The target is glutaredoxin-8 from Saccharomycodaceae.

Target sequence: MSSKLDIARDLVSKNKFFQLTAAWCPDCVYTYRIYDKFGIKSKFAFFDVADLDRRSREYQEYRDAFTKVAGGVTNLPTVFVNGKFWATEAEFLKWEKNGTLEQEFKKVGLL

Starting minibinder sequence: QNRFLDMLEYYAEESSPRYRRRIRLVRRLARRAGVRDDARSIRRFAREFVRRYRREYPGEFGGYEIEILYRMILSYLEQ

The predicted pose of the binder on its target:
Amino acid sequence: MSSKLDIARDLVSKNKFFQLTAAWCPDCVYTYRIYDKFGIKSKFAFFDVADLDRRSREYQEYRDAFTKVAGGVTNLPTVFVNGKFWATEAEFLKWEKNGTLEQEFKKVGLL
Amino acid sequence: QNRFLDMLEYYAEESSPRYRRRIRLVRRLARRAGVRDDARSIRRFAREFVRRYRREYPGEFGGYEIEILYRMILSYLEQ
């Protein structure tokens, strides 16, 4: 009888690097390309919402749950580090444009 | 009602502004091309997307974006 919120909290807390993601999502695929470039994709646990029917109660409950864990962030991808919201695609794009991707990844232990 | 076209609008709504505009262009092109909601039609569109539309819309489908959007189109078939 775990709520979806309890499940989301557990997943985010038990995985040092966790990403709420969707296989169809261009912003998510952008992050996969970055992770592959730096050889870090295998460090992440992923929850893929494309596996859920978008019109189902289950889908909405998980989306709401992860949004609560992220402090209101609804963007895909939603990336968590050490149990806390860390980034969306917007941060990765900024870091790429500024040449600071490697620095930011080192700060959190991805590199 | 074409579920593929409806799902492309959903993907656009859920995506960042830079991809939302591009996905909506993909949807418009798919509609104009008469893409049906079946694997054969969608795979043919995906190939035409890479082969032809990159050149017709270079500001929209250049660089990594074409590969990302190509993967998005094919991901529909995995659902």

Every structure described here, and every gain, loss or tie, is computed rather than measured.

If the binder undergoes the edit methionine 72 to tyrosine, its complex with the target is predicted to form far less readily. Met72, in binder helix 5, rests against the target's Trp24 and Pro26, whereas the variant has no reliable bound arrangement. A flexible chain may fit this spot where a broad, rigid ring cannot. The starting design remains the current lead.

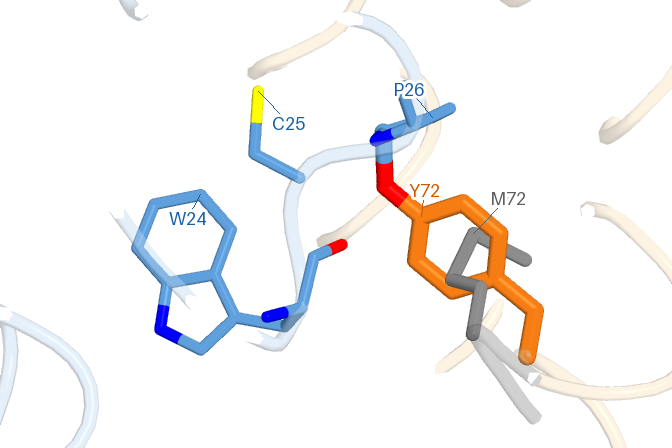
Methionine 72 to tyrosine near target Trp24 and Pro26, with the old side chain gray, the new one orange and target residues blue. The close-ups each come from a single predicted structure, whose polar contacts are dashed; the text goes by what most predictions agree on, which may be fewer bonds.

For serine 16 to threonine with glutamate 67 to leucine, the model expects binding to fall sharply. The binder's Ser16, in a loop, forms hydrogen bonds with target Asp27, including a backbone one, while its Glu67, in helix 5, forms a salt bridge with target Arg33. The variant cannot be placed with confidence. Threonine's extra methyl may crowd the loop and leucine cannot pair with a charge, so either edit could be responsible.

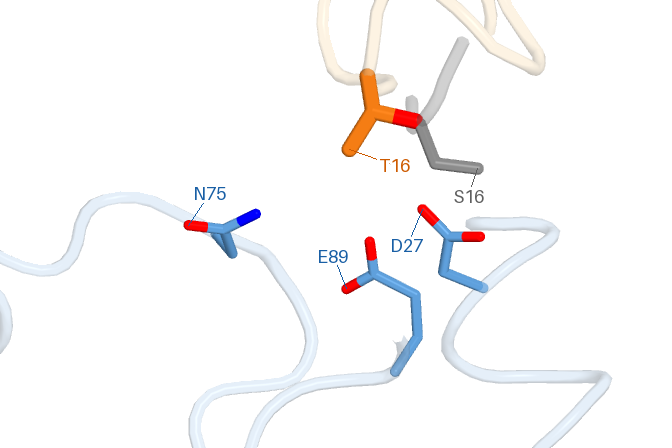
Serine 16 to threonine, with target Asp27, Asn75 and Glu89.

Scoring methionine 7 to tyrosine with glutamate 67 to leucine suggests much poorer binding. Met7, in binder helix 1, lies against target Arg54; where tyrosine would sit is uncertain. The charge facing target Arg33 is again removed, which casts suspicion on the leucine without isolating its effect.

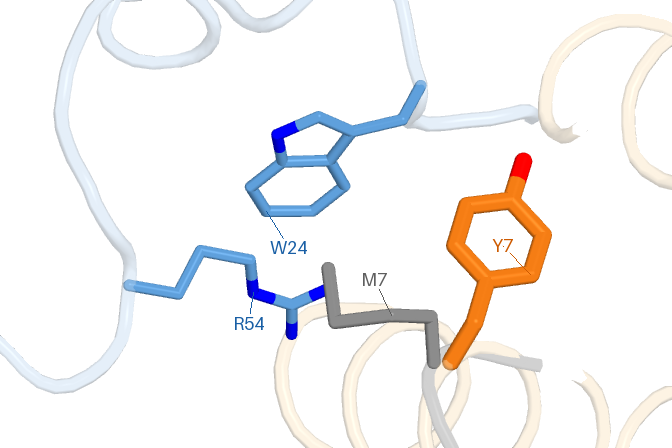
Methionine 7 to tyrosine, with target Trp24 and Arg54.

Now the tyrosine 11 to phenylalanine variant versus the current lead: the variant is predicted to bind far more weakly. This helix 1 edit removes only a hydroxyl, and both rings lean on target Trp24. The contacts do not explain so large a loss.

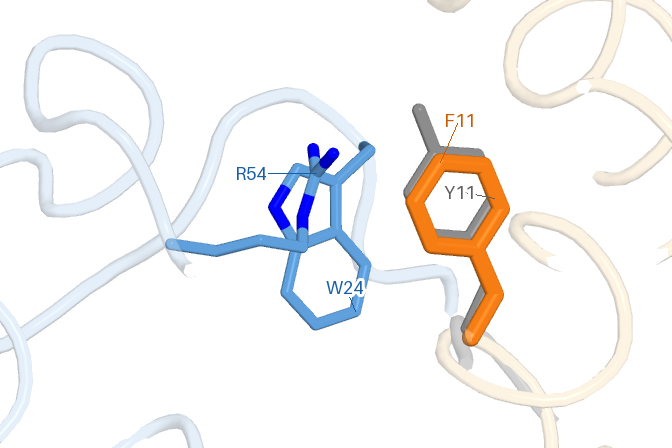
Tyrosine 11 to phenylalanine, with target Trp24 and Arg54.

In summary, serine 15 to proline with glutamate 67 to methionine is a large predicted setback. The binder's loop residue Ser15 only grazes target Trp24, Pro26 and Asp27, and the variant's contacts cannot be trusted. Proline restricts the backbone and may distort the loop, while methionine gives up the salt bridge to target Arg33.

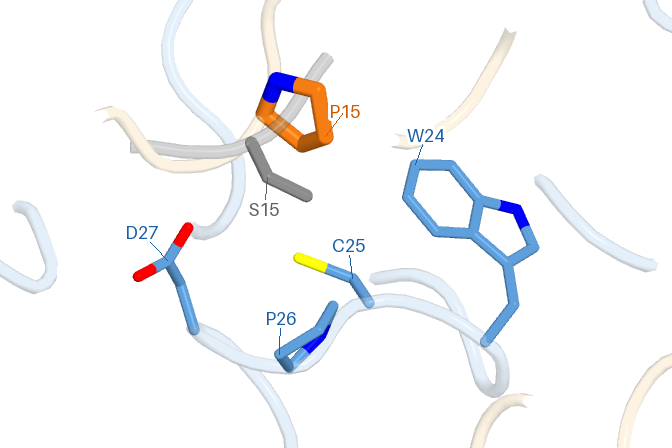
Serine 15 to proline, overlaid on the earlier design's pose, with target Trp24, Pro26 and Asp27.

Following arginine 71 to phenylalanine and glutamine 79 to tryptophan, the binder is expected to bind much less tightly. Its Arg71, in helix 5, just brushes target Val29, and its terminal Gln79 scarcely reaches target Trp24 and Ala50. Large aromatics could in principle bury more surface at these margins, but no convincing complex emerges, and such light original contacts do not reveal why.

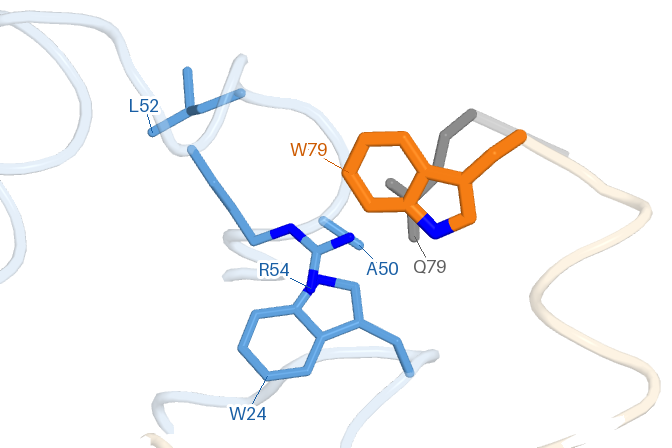
Glutamine 79 to tryptophan, with target Trp24, Ala50, Leu52 and Arg54.

If the binder takes serine 16 to tyrosine alone, the complex is predicted to form far less readily. The small serine hydrogen bonds to target Asp27, while the tyrosine variant finds no dependable position. Tyrosine also has a hydroxyl, but carries it on a bulky ring, probably too far out to serve the same purpose.

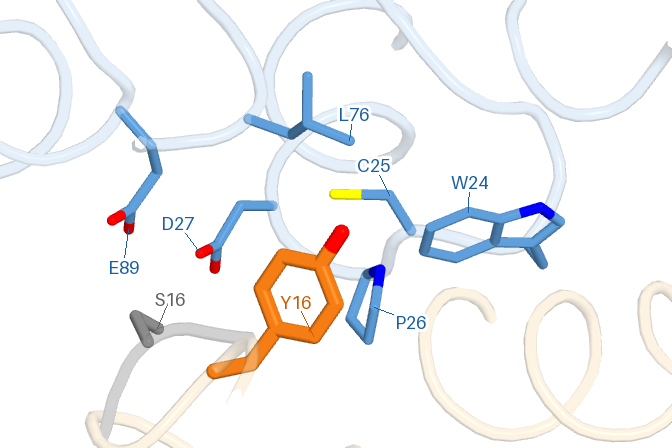
Serine 16 to tyrosine, with target Pro26, Asp27, Leu76 and Glu89.

For glutamate 14 to glutamine, the model expects binding to drop steeply. Glu14, in binder helix 1, touches target Trp24 and forms a salt bridge with target Arg63; with glutamine, the binder's placement becomes doubtful. Because the amide has nearly the same size and shape, the missing negative charge is the likely cause.

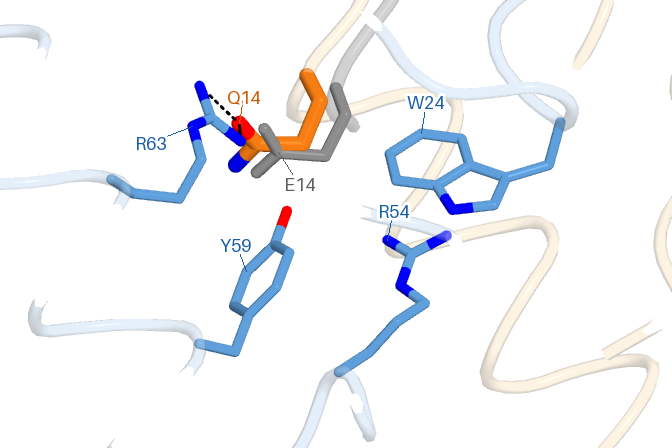
Glutamate 14 to glutamine, with target Trp24, Tyr59 and Arg63.

Scoring tyrosine 10 to phenylalanine suggests better binding. Tyr10, in binder helix 1, packs against target Trp24 and Arg54 and hydrogen bonds to target Tyr59. Phenylalanine keeps that packing and rests on Tyr59, which now hydrogen bonds to the binder's Glu14. Removing the hydroxyl may free Tyr59 for a better, charged partner. Elsewhere, the binder's Arg18 switches its salt bridge from target Glu89 to target Asp27. This variant becomes the current lead.

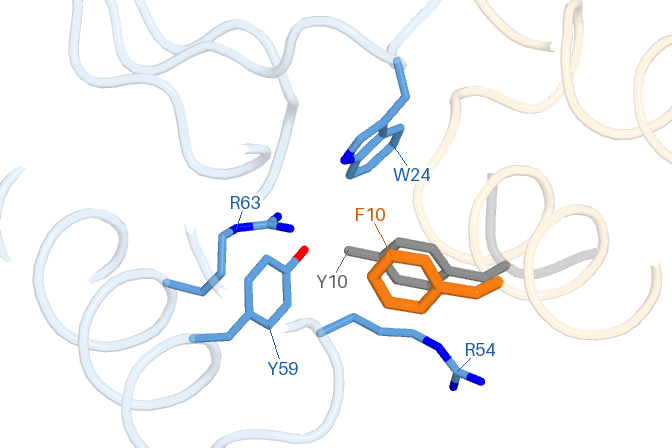
Tyrosine 10 to phenylalanine, with target Trp24, Arg54, Tyr59 and Arg63.

Next, the serine 15 to phenylalanine variant versus the current lead: its modelled binding is far weaker. Serine makes only glancing contact around target Pro26, and the variant yields no credible bound structure. A lightly touching residue need not have spare room beside it, and this loop may be unable to house a ring.

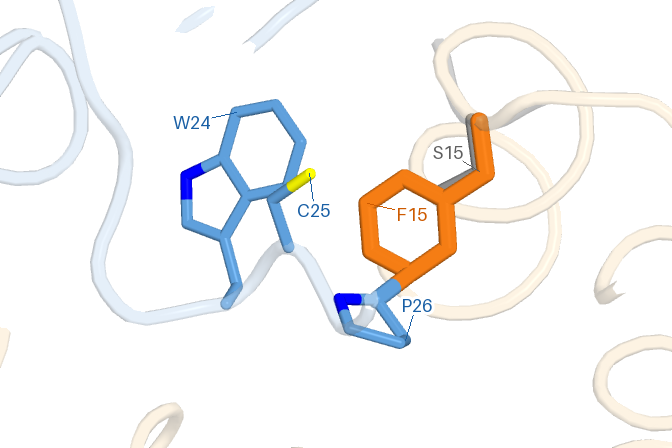
Serine 15 to phenylalanine, with target Trp24, Cys25 and Pro26.

The verdict on phenylalanine 10 to glutamate with arginine 18 to lysine is a major predicted setback. The binder's Phe10 nestles among target Trp24, Arg54 and Tyr59, while its Arg18, in helix 2, pairs with target Asp27 and touches target Leu93. Neither replacement can be located reliably. Lysine preserves the positive charge, so losing the ring seems the likelier cause, though the trial does not separate them.

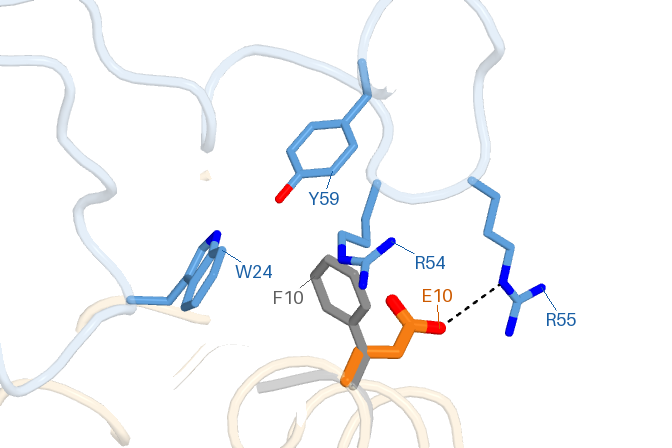
Phenylalanine 10 to glutamate, with target Trp24, Arg54, Arg55 and Tyr59.

After phenylalanine 10 to leucine and glutamate 67 to arginine, the binder is predicted to hold the target much less tightly. Leucine still reaches target Arg54 but loses target Trp24 and Tyr59. Arginine puts a positive charge where glutamate paired with target Arg33, and makes no lasting contact. The binder's Ile68 also loses Arg33, and a new salt bridge from its Glu14 to target Arg54 evidently does not compensate. Both edits plausibly contribute.

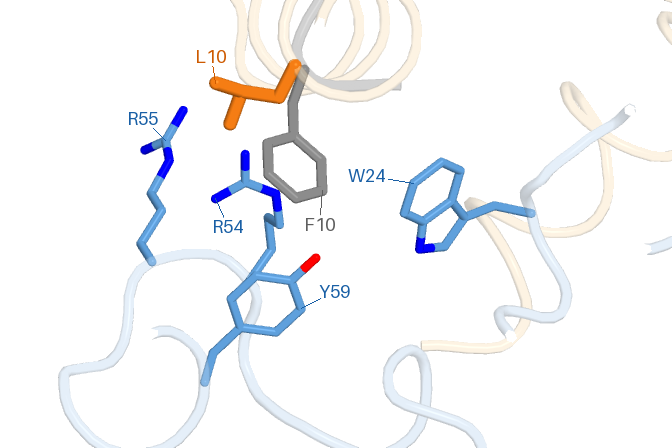
Phenylalanine 10 to leucine, with target Trp24, Arg54 and Tyr59.

If the binder undergoes tyrosine 19 to leucine and leucine 69 to methionine, the complex is expected to form less readily. In binder helix 2, Leu19 keeps tyrosine's contacts with target Pro26 and Asp27; in helix 5, Met69 settles against that proline, which leucine hardly reached. However, the binder's Ser16 loses the backbone hydrogen bond to Asp27, and its Ile68 loses target Arg33. The added packing may come at the expense of the fit nearby.

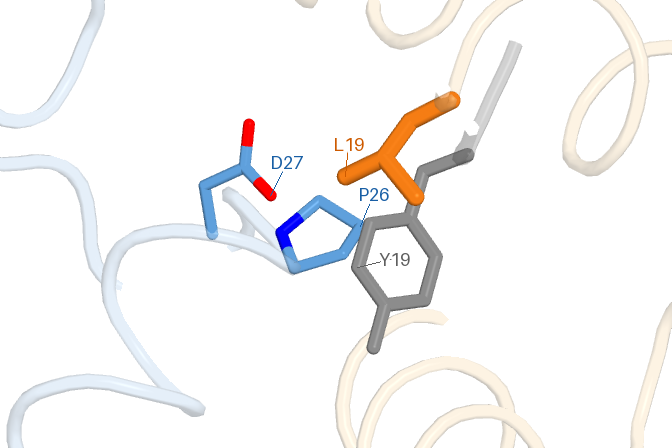
Tyrosine 19 to leucine, with target Pro26 and Asp27.

For leucine 69 to tyrosine, the model expects binding to fall a long way. Leucine skims target Pro26, but tyrosine has no stable partner on the target. The binder's Tyr64 and Ile68 both lose target Tyr30, and Ile68 also loses target Arg33, suggesting that the larger side chain shifts helix 5.

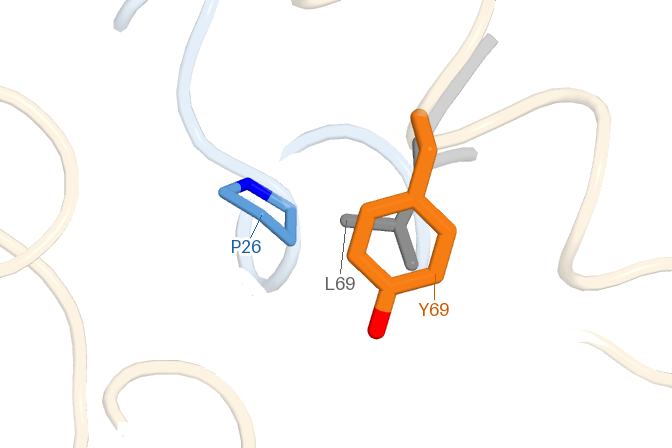
Leucine 69 to tyrosine, with target Pro26.

Scoring phenylalanine 10 to aspartate with serine 15 to arginine suggests far poorer binding. How the variant would dock is unclear. Aspartate cannot reproduce the ring's packing against target Trp24, Arg54 and Tyr59, and arginine may overfill a loop position that previously only brushed the target. Complementary charges nearby, on target Arg54 and Asp27, are apparently not enough.

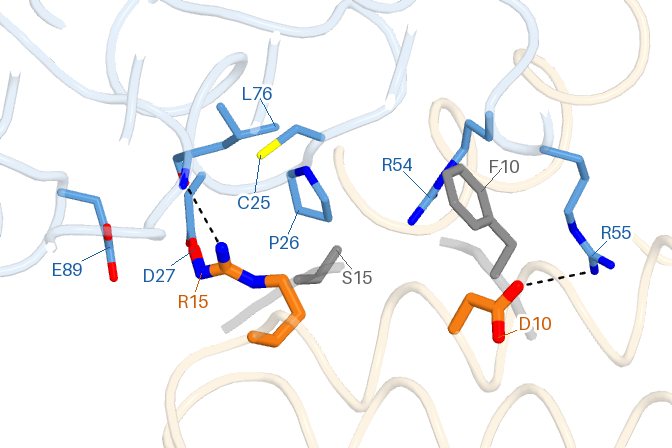
Serine 15 to arginine and phenylalanine 10 to aspartate, with target Asp27, Arg54, Arg55 and Glu89.

Now the variant with methionine 7 to threonine and isoleucine 68 to leucine versus the current lead: it is predicted to bind more tightly. Threonine retains methionine's contact with target Arg54 and adds a hydrogen bond to it. Leucine, in helix 5, covers target Pro26, Val29, Tyr30 and Arg33, as isoleucine did. The gain comes even though the binder's Ser16 loses the backbone hydrogen bond to target Asp27 and its Tyr64 leaves Arg33. The new bond, leucine's different branching, or both may help. Both edits join Phe10 in the current lead.

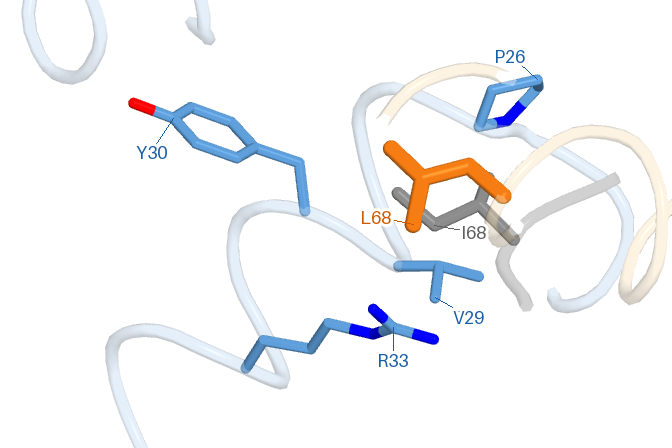
Isoleucine 68 to leucine, with target Pro26, Val29, Tyr30 and Arg33.

In summary, glutamate 14 to leucine is a severe predicted setback. The glutamate lies against target Trp24 and Tyr59, hydrogen bonds to the latter and pairs with target Arg63. Leucine can make neither polar interaction, and the variant has no well-defined place on the target. As with glutamine, the result points to a need for the carboxylate.

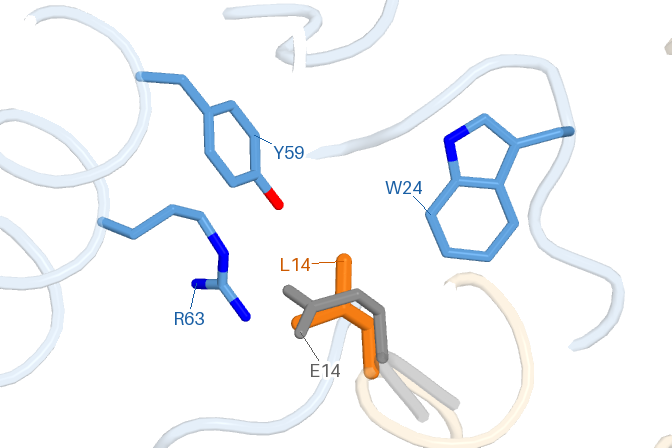
Glutamate 14 to leucine, with target Trp24, Tyr59 and Arg63.

Following phenylalanine 10 to tyrosine, the binder is expected to bind less tightly. The ring keeps its neighbours, but the restored hydroxyl bonds to target Tyr59, and the binder's Glu14 loses both its hydrogen bond and its packing there. The binder's Thr7 also stops packing against target Arg54, although its Ser16 regains the backbone bond to target Asp27. This reversal supports the idea that binder positions 10 and 14 compete for Tyr59.

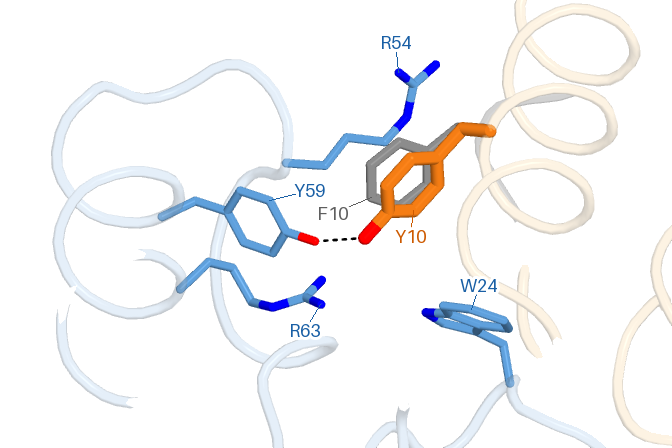
Phenylalanine 10 to tyrosine, with target Trp24, Arg54, Tyr59 and Arg63.

If the binder takes arginine 18 to methionine, the complex is predicted to form about as readily. Arginine pairs with target Asp27 and touches target Leu93, whereas methionine holds no consistent contact. This salt bridge may gain little over leaving both charges in water. The current lead keeps its arginine.

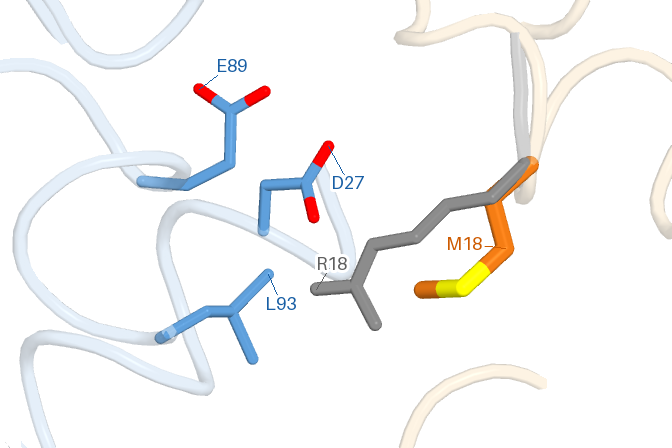
Arginine 18 to methionine, with target Asp27, Glu89 and Leu93.

The best design overall carries methionine 7 to threonine, tyrosine 10 to phenylalanine and isoleucine 68 to leucine. Its predicted binding is far better than the starting design's, and its interface is modelled with confidence.

Final sequence: QNRFLDTLEFYAEESSPRYRRRIRLVRRLARRAGVRDDARSIRRFAREFVRRYRREYPGEFGGYEIELLYRMILSYLEQ

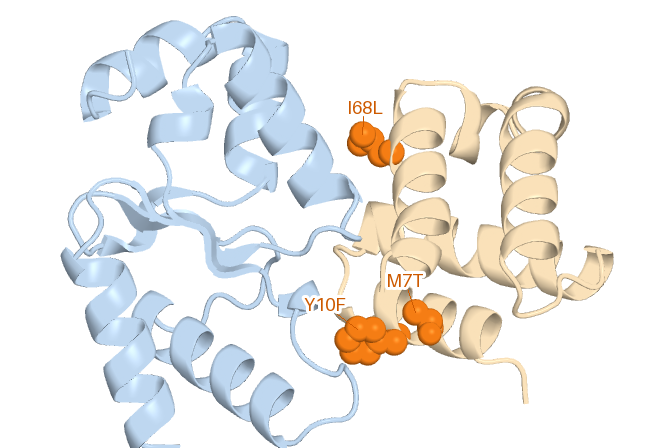
The whole final complex, with the target pale blue, the binder pale orange and side chains that differ from the start as orange spheres.

The predictions favor a binder that surrounds the target's Trp24 and Pro26 with well-fitted side chains and meets nearby arginines with polar partners. On binder helix 1, that means phenylalanine at 10, tyrosine at 11, and glutamate at 14 to engage target Tyr59 and Arg63. Threonine at 7, hydrogen bonding to target Arg54, is favored jointly with leucine at 68, on the patch around target Val29 and Tyr30. The binder's loop does best with small serines at 15 and 16, near target Asp27, and position 72 prefers flexible methionine to tyrosine. Tyrosine at 19 and glutamate at 67, the latter facing target Arg33, seem worth keeping, though both were changed only in paired edits. Position 18 tolerates losing its salt bridge.

The predictions argue against neutralizing binder position 14, giving up the ring at 10, and placing aromatics at 15, 16, 69 or 72, or at 71 and 79 together. Hydroxyls need judging site by site: the modelled complex is better without one at 10 and much better with one at 11.